The target is an archaeal carrier domain-containing protein, or possibly one domain of it. The site lies mostly on helices, where a hydrophobic patch is bordered by polar, largely acidic residues.

Target sequence: MTDFEDKLLEILSKVLLLEKNAISDDLRRKDFEAWDSMAHLIIVSEIENEFEIFFEDEEVIDLWTVGDIKKVLSTKLSP

Starting nanobody: QVQLVESGGGSVQPGGSLRLSCVVSGYGMEVVVAGWFRQVPGKGLEWVSGIPIRTGKGYYADSVKGRFTISQDNAKNTVYLQMNSLKPEDTAMYYCAAVFRDRETRKLDMYWGKGTQVTVSS

Here is the predicted structure of the unmutated complex.
Amino acid sequence: MTDFEDKLLEILSKVLLLEKNAISDDLRRKDFEAWDSMAHLIIVSEIENEFEIFFEDEEVIDLWTVGDIKKVLSTKLSP
Amino acid sequence: QVQLVESGGGSVQPGGSLRLSCVVSGYGMEVVVAGWFRQVPGKGLEWVSGIPIRTGKGYYADSVKGRFTISQDNAKNTVYLQMNSLKPEDTAMYYCAAVFRDRETRKLDMYWGKGTQVTVSS
Repeated sequence: MTDFEDKLLEILSKVLLLEKNAISDDLRRKDFEAWDSMAHLIIVSEIENEFEIFFEDEEVIDLWTVGDIKKVLSTKLSP
Repeated sequence: QVQLVESGGGSVQPGGSLRLSCVVSGYGMEVVVAGWFRQVPGKGLEWVSGIPIRTGKGYYADSVKGRFTISQDNAKNTVYLQMNSLKPEDTAMYYCAAVFRDRETRKLDMYWGKGTQVTVSS
């Protein structure tokens, strides 16, 4: 597990009230009841704060799964 | 310690406008996201809008996009919901909500105001 993925799982665990080992890449916004619209904004904001990045507006709207978040975040941390 | 105080509710005719305000404060706490929920009596709670404080960018439920605008004035610790083109179906109790991060423990907790009534009727 990479360092950024562990920090991401900490954020997701706190907001979604799940153990880290219960969080799979397929976990999906709005299919998982606790991942509602407010939780999504909290997750995005916490990621931006932790990693000192900004998501584009379109990215915030289009991030649906944990896998989506990992992919976009990895890209932003690579430049 | 945490306090959310809403104001600005009232009665208007369809097509009218109202501006809700929410003063948000909490000693030793940092506001992460603030927003608005609403509830029609006997119905479930519906998210209306949210604003991450770090960016100030508003996000909206489909039912209110283009009619409602969420904004912030950080100097006054206040979040606003400007509601234009109001419809009878917007009638509800509107609750301000905010998520705080404790500066020491880093724990996230959500707090709610007591609500302010909005009534849209002809």

All structures and binding effects here were computed, not measured. Numbering runs sequentially along each chain and follows no antibody scheme.

Trial 1 paired Ala34Gly in CDR1 with Pro52Leu in CDR2. The alanine had grazed target Met38, and the proline had rested on target Leu41. The pair was predicted to benefit binding and became the current lead. Both positions kept their partners, while binder Lys57 and Tyr59 gained hydrogen bonds to the target's Phe55 backbone and Asp57, respectively. CDR2 may have settled differently, though neither mutation was tested alone.

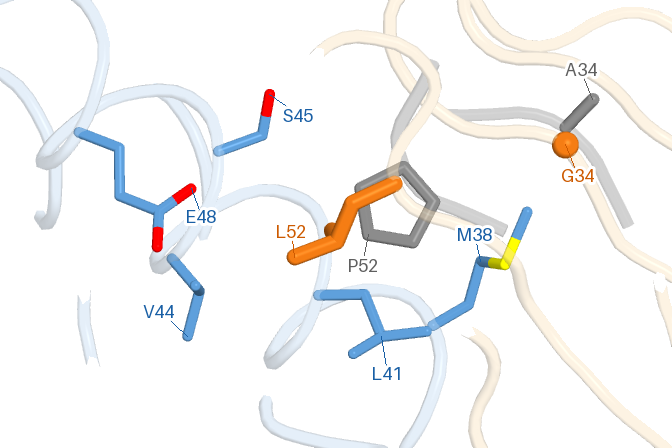
Pro52Leu and Ala34Gly near target Met38 and Leu41, with old side chains gray, new ones orange and target residues blue. Dashes in these pictures mark polar contacts in a single prediction; the text goes by what most predictions agree on, which may be fewer bonds.

Trial 2 tried Lys57Arg in CDR2 and Val99Tyr in CDR3. Besides its backbone contact, the lysine had a salt bridge to target Asp57; the valine lay against target Ile42. Predicted affinity moved downward. Arg57 added a bridge to target Glu48 and Tyr99 reached target Met38, but binder Arg54 lost its hydrogen bonds to the target backbone. The larger side chains may have displaced their neighbors.

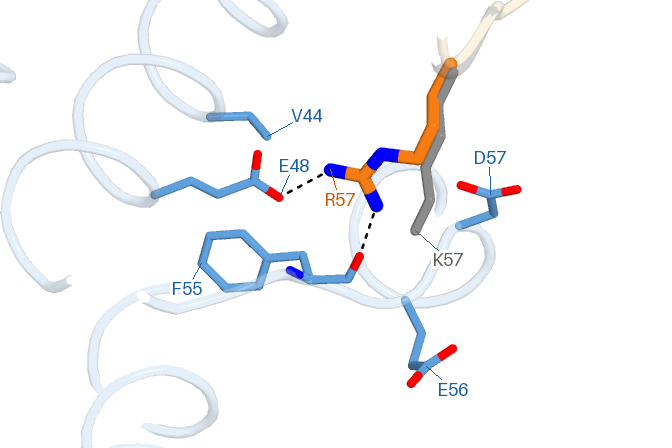
Lys57Arg with target Glu48, Phe55 and Asp57.

Trial 3 combined Lys57Arg with Val32Asp, replacing a CDR1 valine that brushed target Ser45 and Glu46. The computed verdict was a large loss. Asp32 only grazed target Ser45, and Arg57 kept the salt bridge without the backbone bond. A carboxylate near the target's acidic edge may have been costly in this setting.

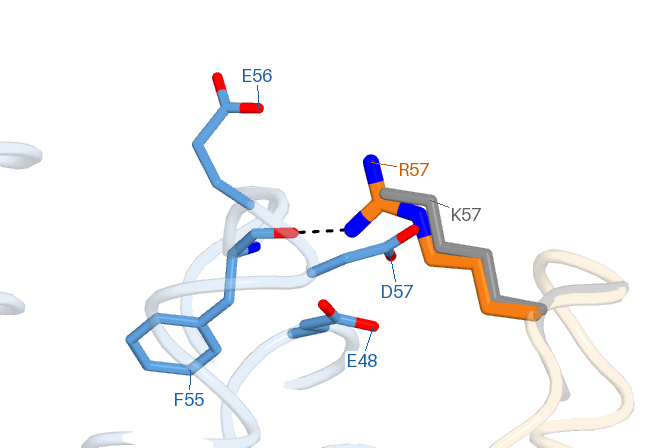
Lys57Arg beside target Phe55 and Asp57.

Trial 4 introduced Thr55Tyr, Tyr59Ile and Arg101Tyr. On the target, the threonine had touched Phe54, the tyrosine had covered Leu41 and Val60, and the CDR3 arginine had formed a salt bridge with Glu46. This binder was predicted to fall far short of the current lead. It could not be placed reliably, so there were no new contacts to interpret.

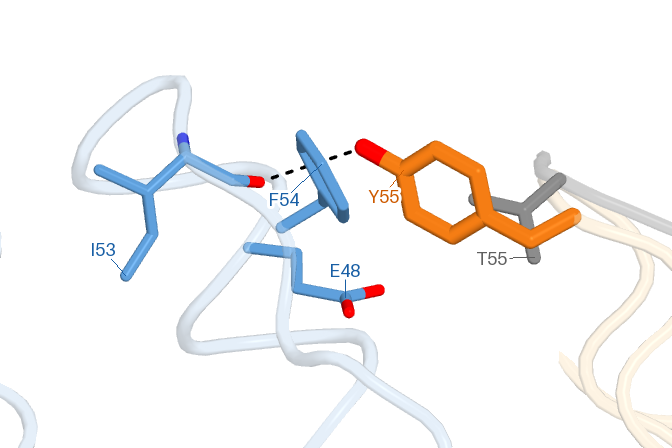
Thr55Tyr with target Glu48, Ile53 and Phe54.

Trial 5 changed CDR3 through Val99Tyr, Leu108Ala and Met110Leu. The valine had contacted target Ile42, the leucine target Lys14 and Glu46, and the methionine target Met38. The modelled interface bound about as well as before, and the current lead stayed. Tyr99 hydrogen-bonded to target Glu46, but Ala108 and Leu110 made only glancing contact. Lost packing may have offset the polar gain.

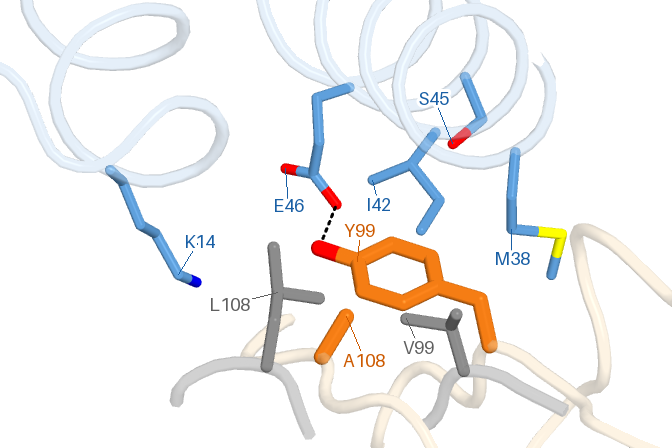
Val99Tyr and Leu108Ala near target Lys14, Ile42 and Glu46.

Trial 6 applied Val32Asp, Val99Tyr and Leu108Ala, leaving Met110 alone. The old residues had faced target Lys14, Ile42, Ser45 and Glu46. This variant's predicted binding surpassed the current lead's, and all three mutations were carried forward. Asp32 settled against target Ser45, Tyr99 lay on target Ile42 while hydrogen-bonding to Lys14 and Glu46, and the Ala108 backbone also bonded to target Lys14. Shrinking residue 108 plausibly let the tyrosine hydroxyl reach partners it had missed in trial 2, but the credit belongs to the combination.

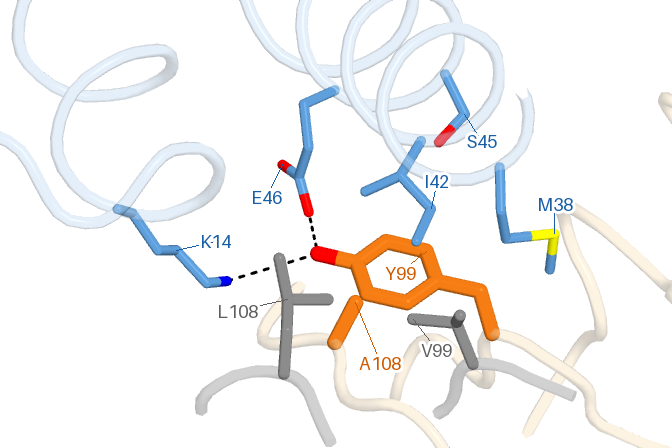
Val99Tyr and Leu108Ala with target Lys14, Ile42, Ser45 and Glu46.

Trial 7 made Lys57Arg and Lys107Asp. Binder Lys57 now only skimmed target Asp57, and Lys107 had no stable partner. The pair was predicted to harm binding. Arg57 bridged to target Asp57 and Asp107 stayed unengaged, while binder Asp32 lost its packing and Ala108 its hydrogen bond. The bridge apparently did not repay those losses.

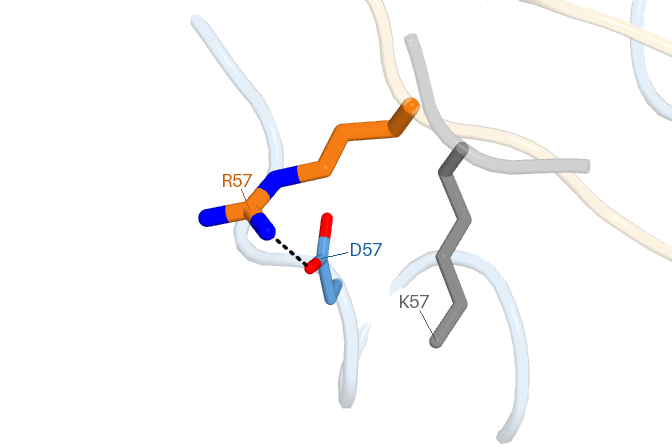
Lys57Arg beside target Asp57.

Trial 8 brought in Asp32Tyr and Ile51Trp. The aspartate had leaned on target Ser45, and the isoleucine had scarcely reached target Leu41. Computed affinity dropped sharply. Tyr32 extended to target Asn49, but Trp51 gained nothing, and binder Trp47 and Tyr99 lost contacts with target Met38 and Lys14, respectively. The extra bulk may have shifted the binding face.

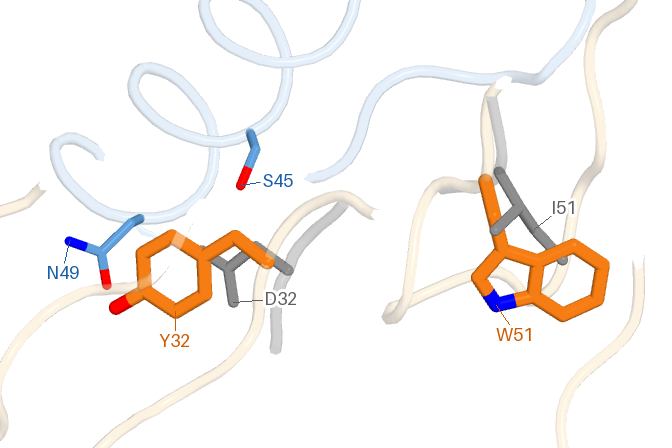
Asp32Tyr and Ile51Trp with target Ser45 and Asn49.

Trial 9 tested Leu52Ala and Arg101Leu. The leucine had lightly touched target Leu41, Val44 and Ser45; the arginine had bridged to target Glu46 and lain against Asn49. The prediction was a heavy loss, with no dependable bound arrangement. Removing a positive charge from beside the glutamate is one plausible cause, shared with trial 4.

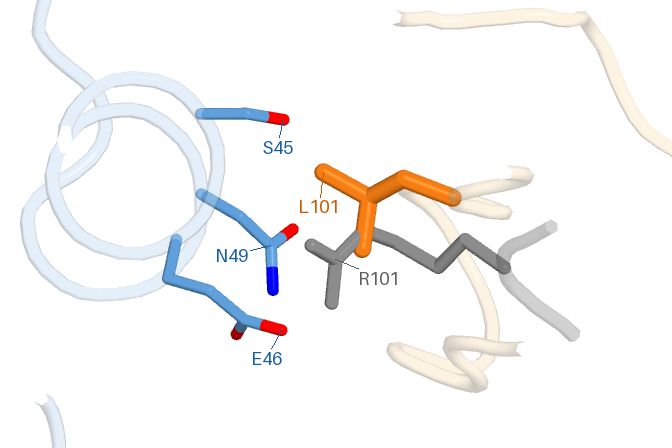
Arg101Leu with target Ser45, Glu46 and Asn49.

Trial 10 joined Glu30Arg and Val31Ile, at CDR1 positions without steady contacts, to Lys57Arg beside target Asp57. The resulting binder underperformed the current lead in the prediction. Arg30 brushed target Asn49, Ile31 remained unengaged, and Arg57 made its salt bridge. These contacts do not explain the decline.

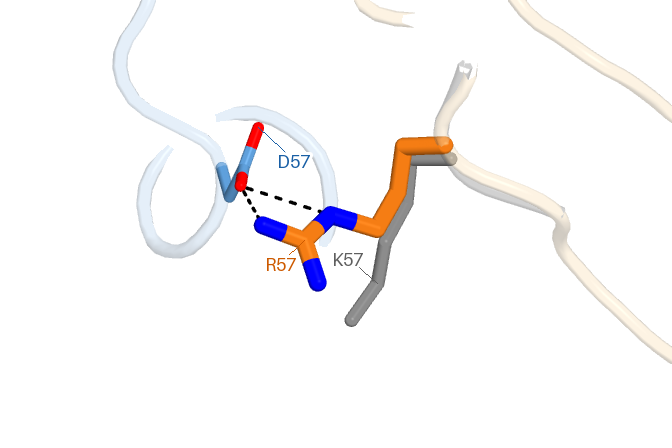
Lys57Arg and target Asp57.

Trial 11 made Tyr59Ile and Arg106Glu. The tyrosine had spanned target Leu41 and Val60, and the arginine had hydrogen-bonded to target Asn49. The modelled interface bound far worse. Glu106 kept that bond, while Ile59 touched target Ser37 and Leu41 but missed Val60. Shorter reach, or more negative charge facing an acidic surface, could be responsible.

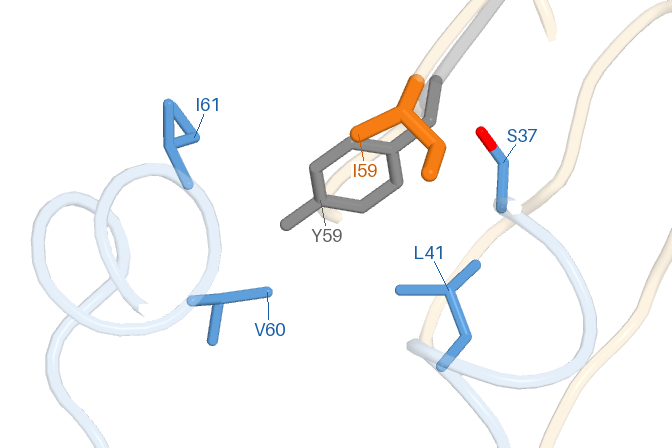
Tyr59Ile among target Ser37, Leu41 and Val60.

Trial 12 introduced Val33Pro and Gly50Leu. The valine had sat on target Met38 and Leu41, with the glycine just touching the latter. Predicted binding fell well below the current lead's. Both new residues made more contact, yet binder Trp47 lost its packing against target Met38, and binder Arg54 and Ala108 lost hydrogen bonds. Filling the center may have pried the edges loose.

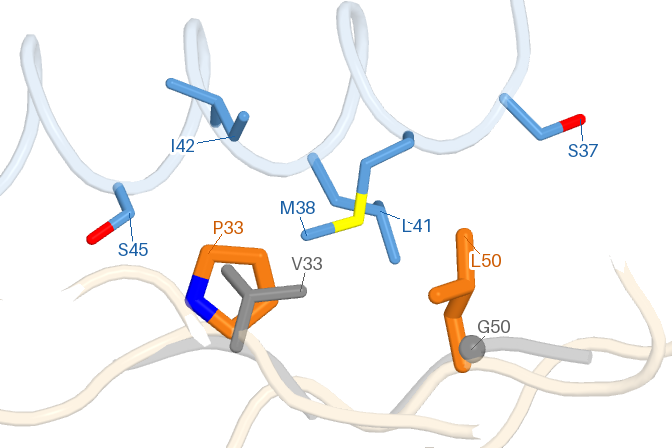
Val33Pro and Gly50Leu with target Ser37, Met38, Leu41 and Ile42.

Trial 13 combined Met29Ile, Thr55Ser and Lys57Arg. The methionine had no lasting contact, and the other two had grazed target Asp57. The set was predicted to be detrimental. Ile29 stayed unengaged, Ser55 brushed target Phe54, and Arg57 bridged to target Asp57. Binder Arg54, however, lost its salt bridge and hydrogen bond, perhaps the more valuable interactions.

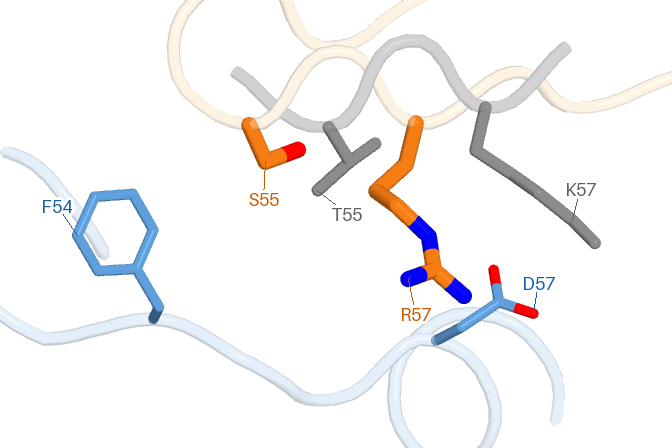
Lys57Arg and Thr55Ser near target Phe54 and Asp57.

Trial 14 tried Tyr59Arg and Ala108Pro, replacing the ring over target Leu41 and Val60 and the residue whose backbone held target Lys14. Expected affinity fell steeply. Arg59 retained only target Leu41, and neither Pro108 nor Tyr99 bonded to target Lys14. A charged side chain probably suited the hydrophobic patch poorly, and proline may have reshaped CDR3.

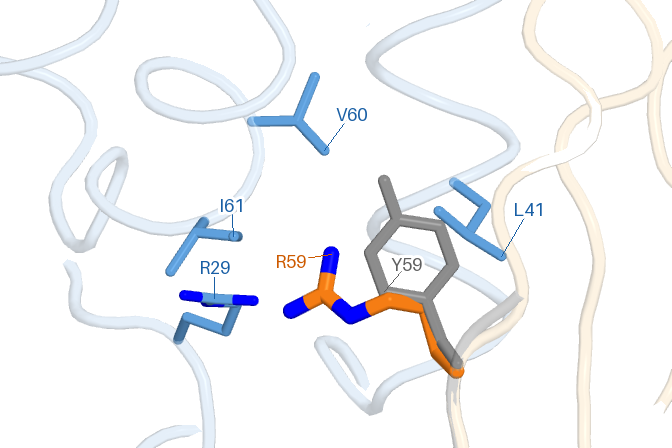
Tyr59Arg with target Arg29, Leu41 and Val60.

Trial 15 applied Lys57Ile, Tyr59Trp and Tyr99Lys. The lysine had skimmed target Asp57, Tyr59 had covered target Leu41 and Val60, and Tyr99 had engaged target Lys14, Ile42 and Glu46. The computed result was a large loss. No trustworthy complex emerged, leaving the cause open, though both interface tyrosines were gone.

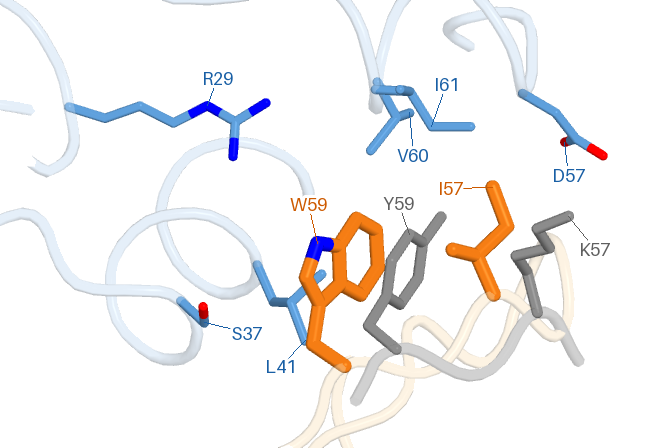
Tyr59Trp and Lys57Ile with target Leu41, Asp57 and Val60.

Trial 16 made Gly34Ala, Arg106Gly and Ala108Lys. The glycine had brushed target Met38, while the arginine and alanine had hydrogen-bonded to target Asn49 and Lys14, respectively. This binder was predicted to trail the current lead badly. Ala34 changed little and Lys108 bridged to target Glu46, but both hydrogen bonds vanished. Binder Asp32 also sat close to that glutamate, suggesting charge repulsion.

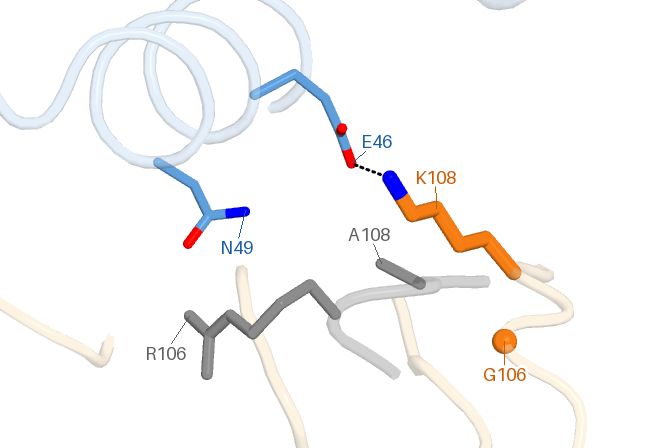
Ala108Lys and Arg106Gly near target Glu46 and Asn49.

The best design overall came from trial 6. It carried Val32Asp, Ala34Gly, Pro52Leu, Val99Tyr and Leu108Ala, had a confidently modelled interface, and was predicted to bind better than the starting nanobody.

Final sequence: QVQLVESGGGSVQPGGSLRLSCVVSGYGMEVDVGGWFRQVPGKGLEWVSGILIRTGKGYYADSVKGRFTISQDNAKNTVYLQMNSLKPEDTAMYYCAAYFRDRETRKADMYWGKGTQVTVSS

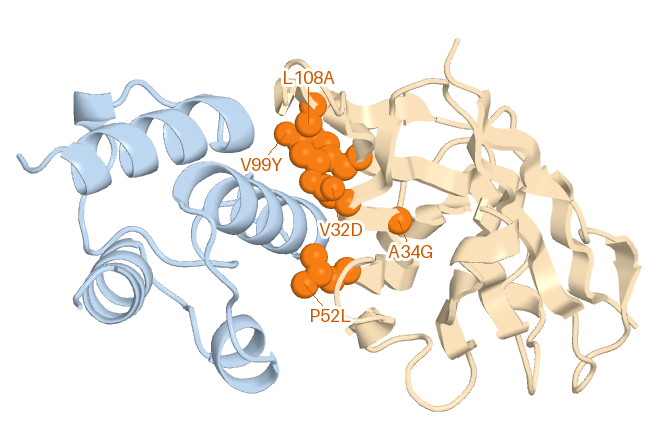
The final complex, with the target pale blue, the binder pale orange and side chains that differ from the start as orange spheres.

For this target, the predictions favor a hydrophobic center with a polar rim. Binder Val33, Met110 and framework residues Phe37 and Trp47 gather around target Met38, while Tyr59 spans target Leu41 and Val60. In CDR3, they favor tyrosine at 99 with a small residue at 108, a pairing that covers target Ile42 and hydrogen-bonds to Lys14 and Glu46, and that improved the design when Asp32 and Met110 accompanied it. At the rim, binder arginines at 54 and 101 complement target Glu48 and Glu46, and Arg106 reaches target Asn49.

Because mutations came in groups, the cautions are inferences. Every variant replacing binder Tyr59 or Arg101 was predicted to bind far worse, as were those adding bulk at 50 or 51. No variant containing Lys57Arg helped, despite its salt bridge. The predictions favor an added contact only when the interface as a whole can accommodate it.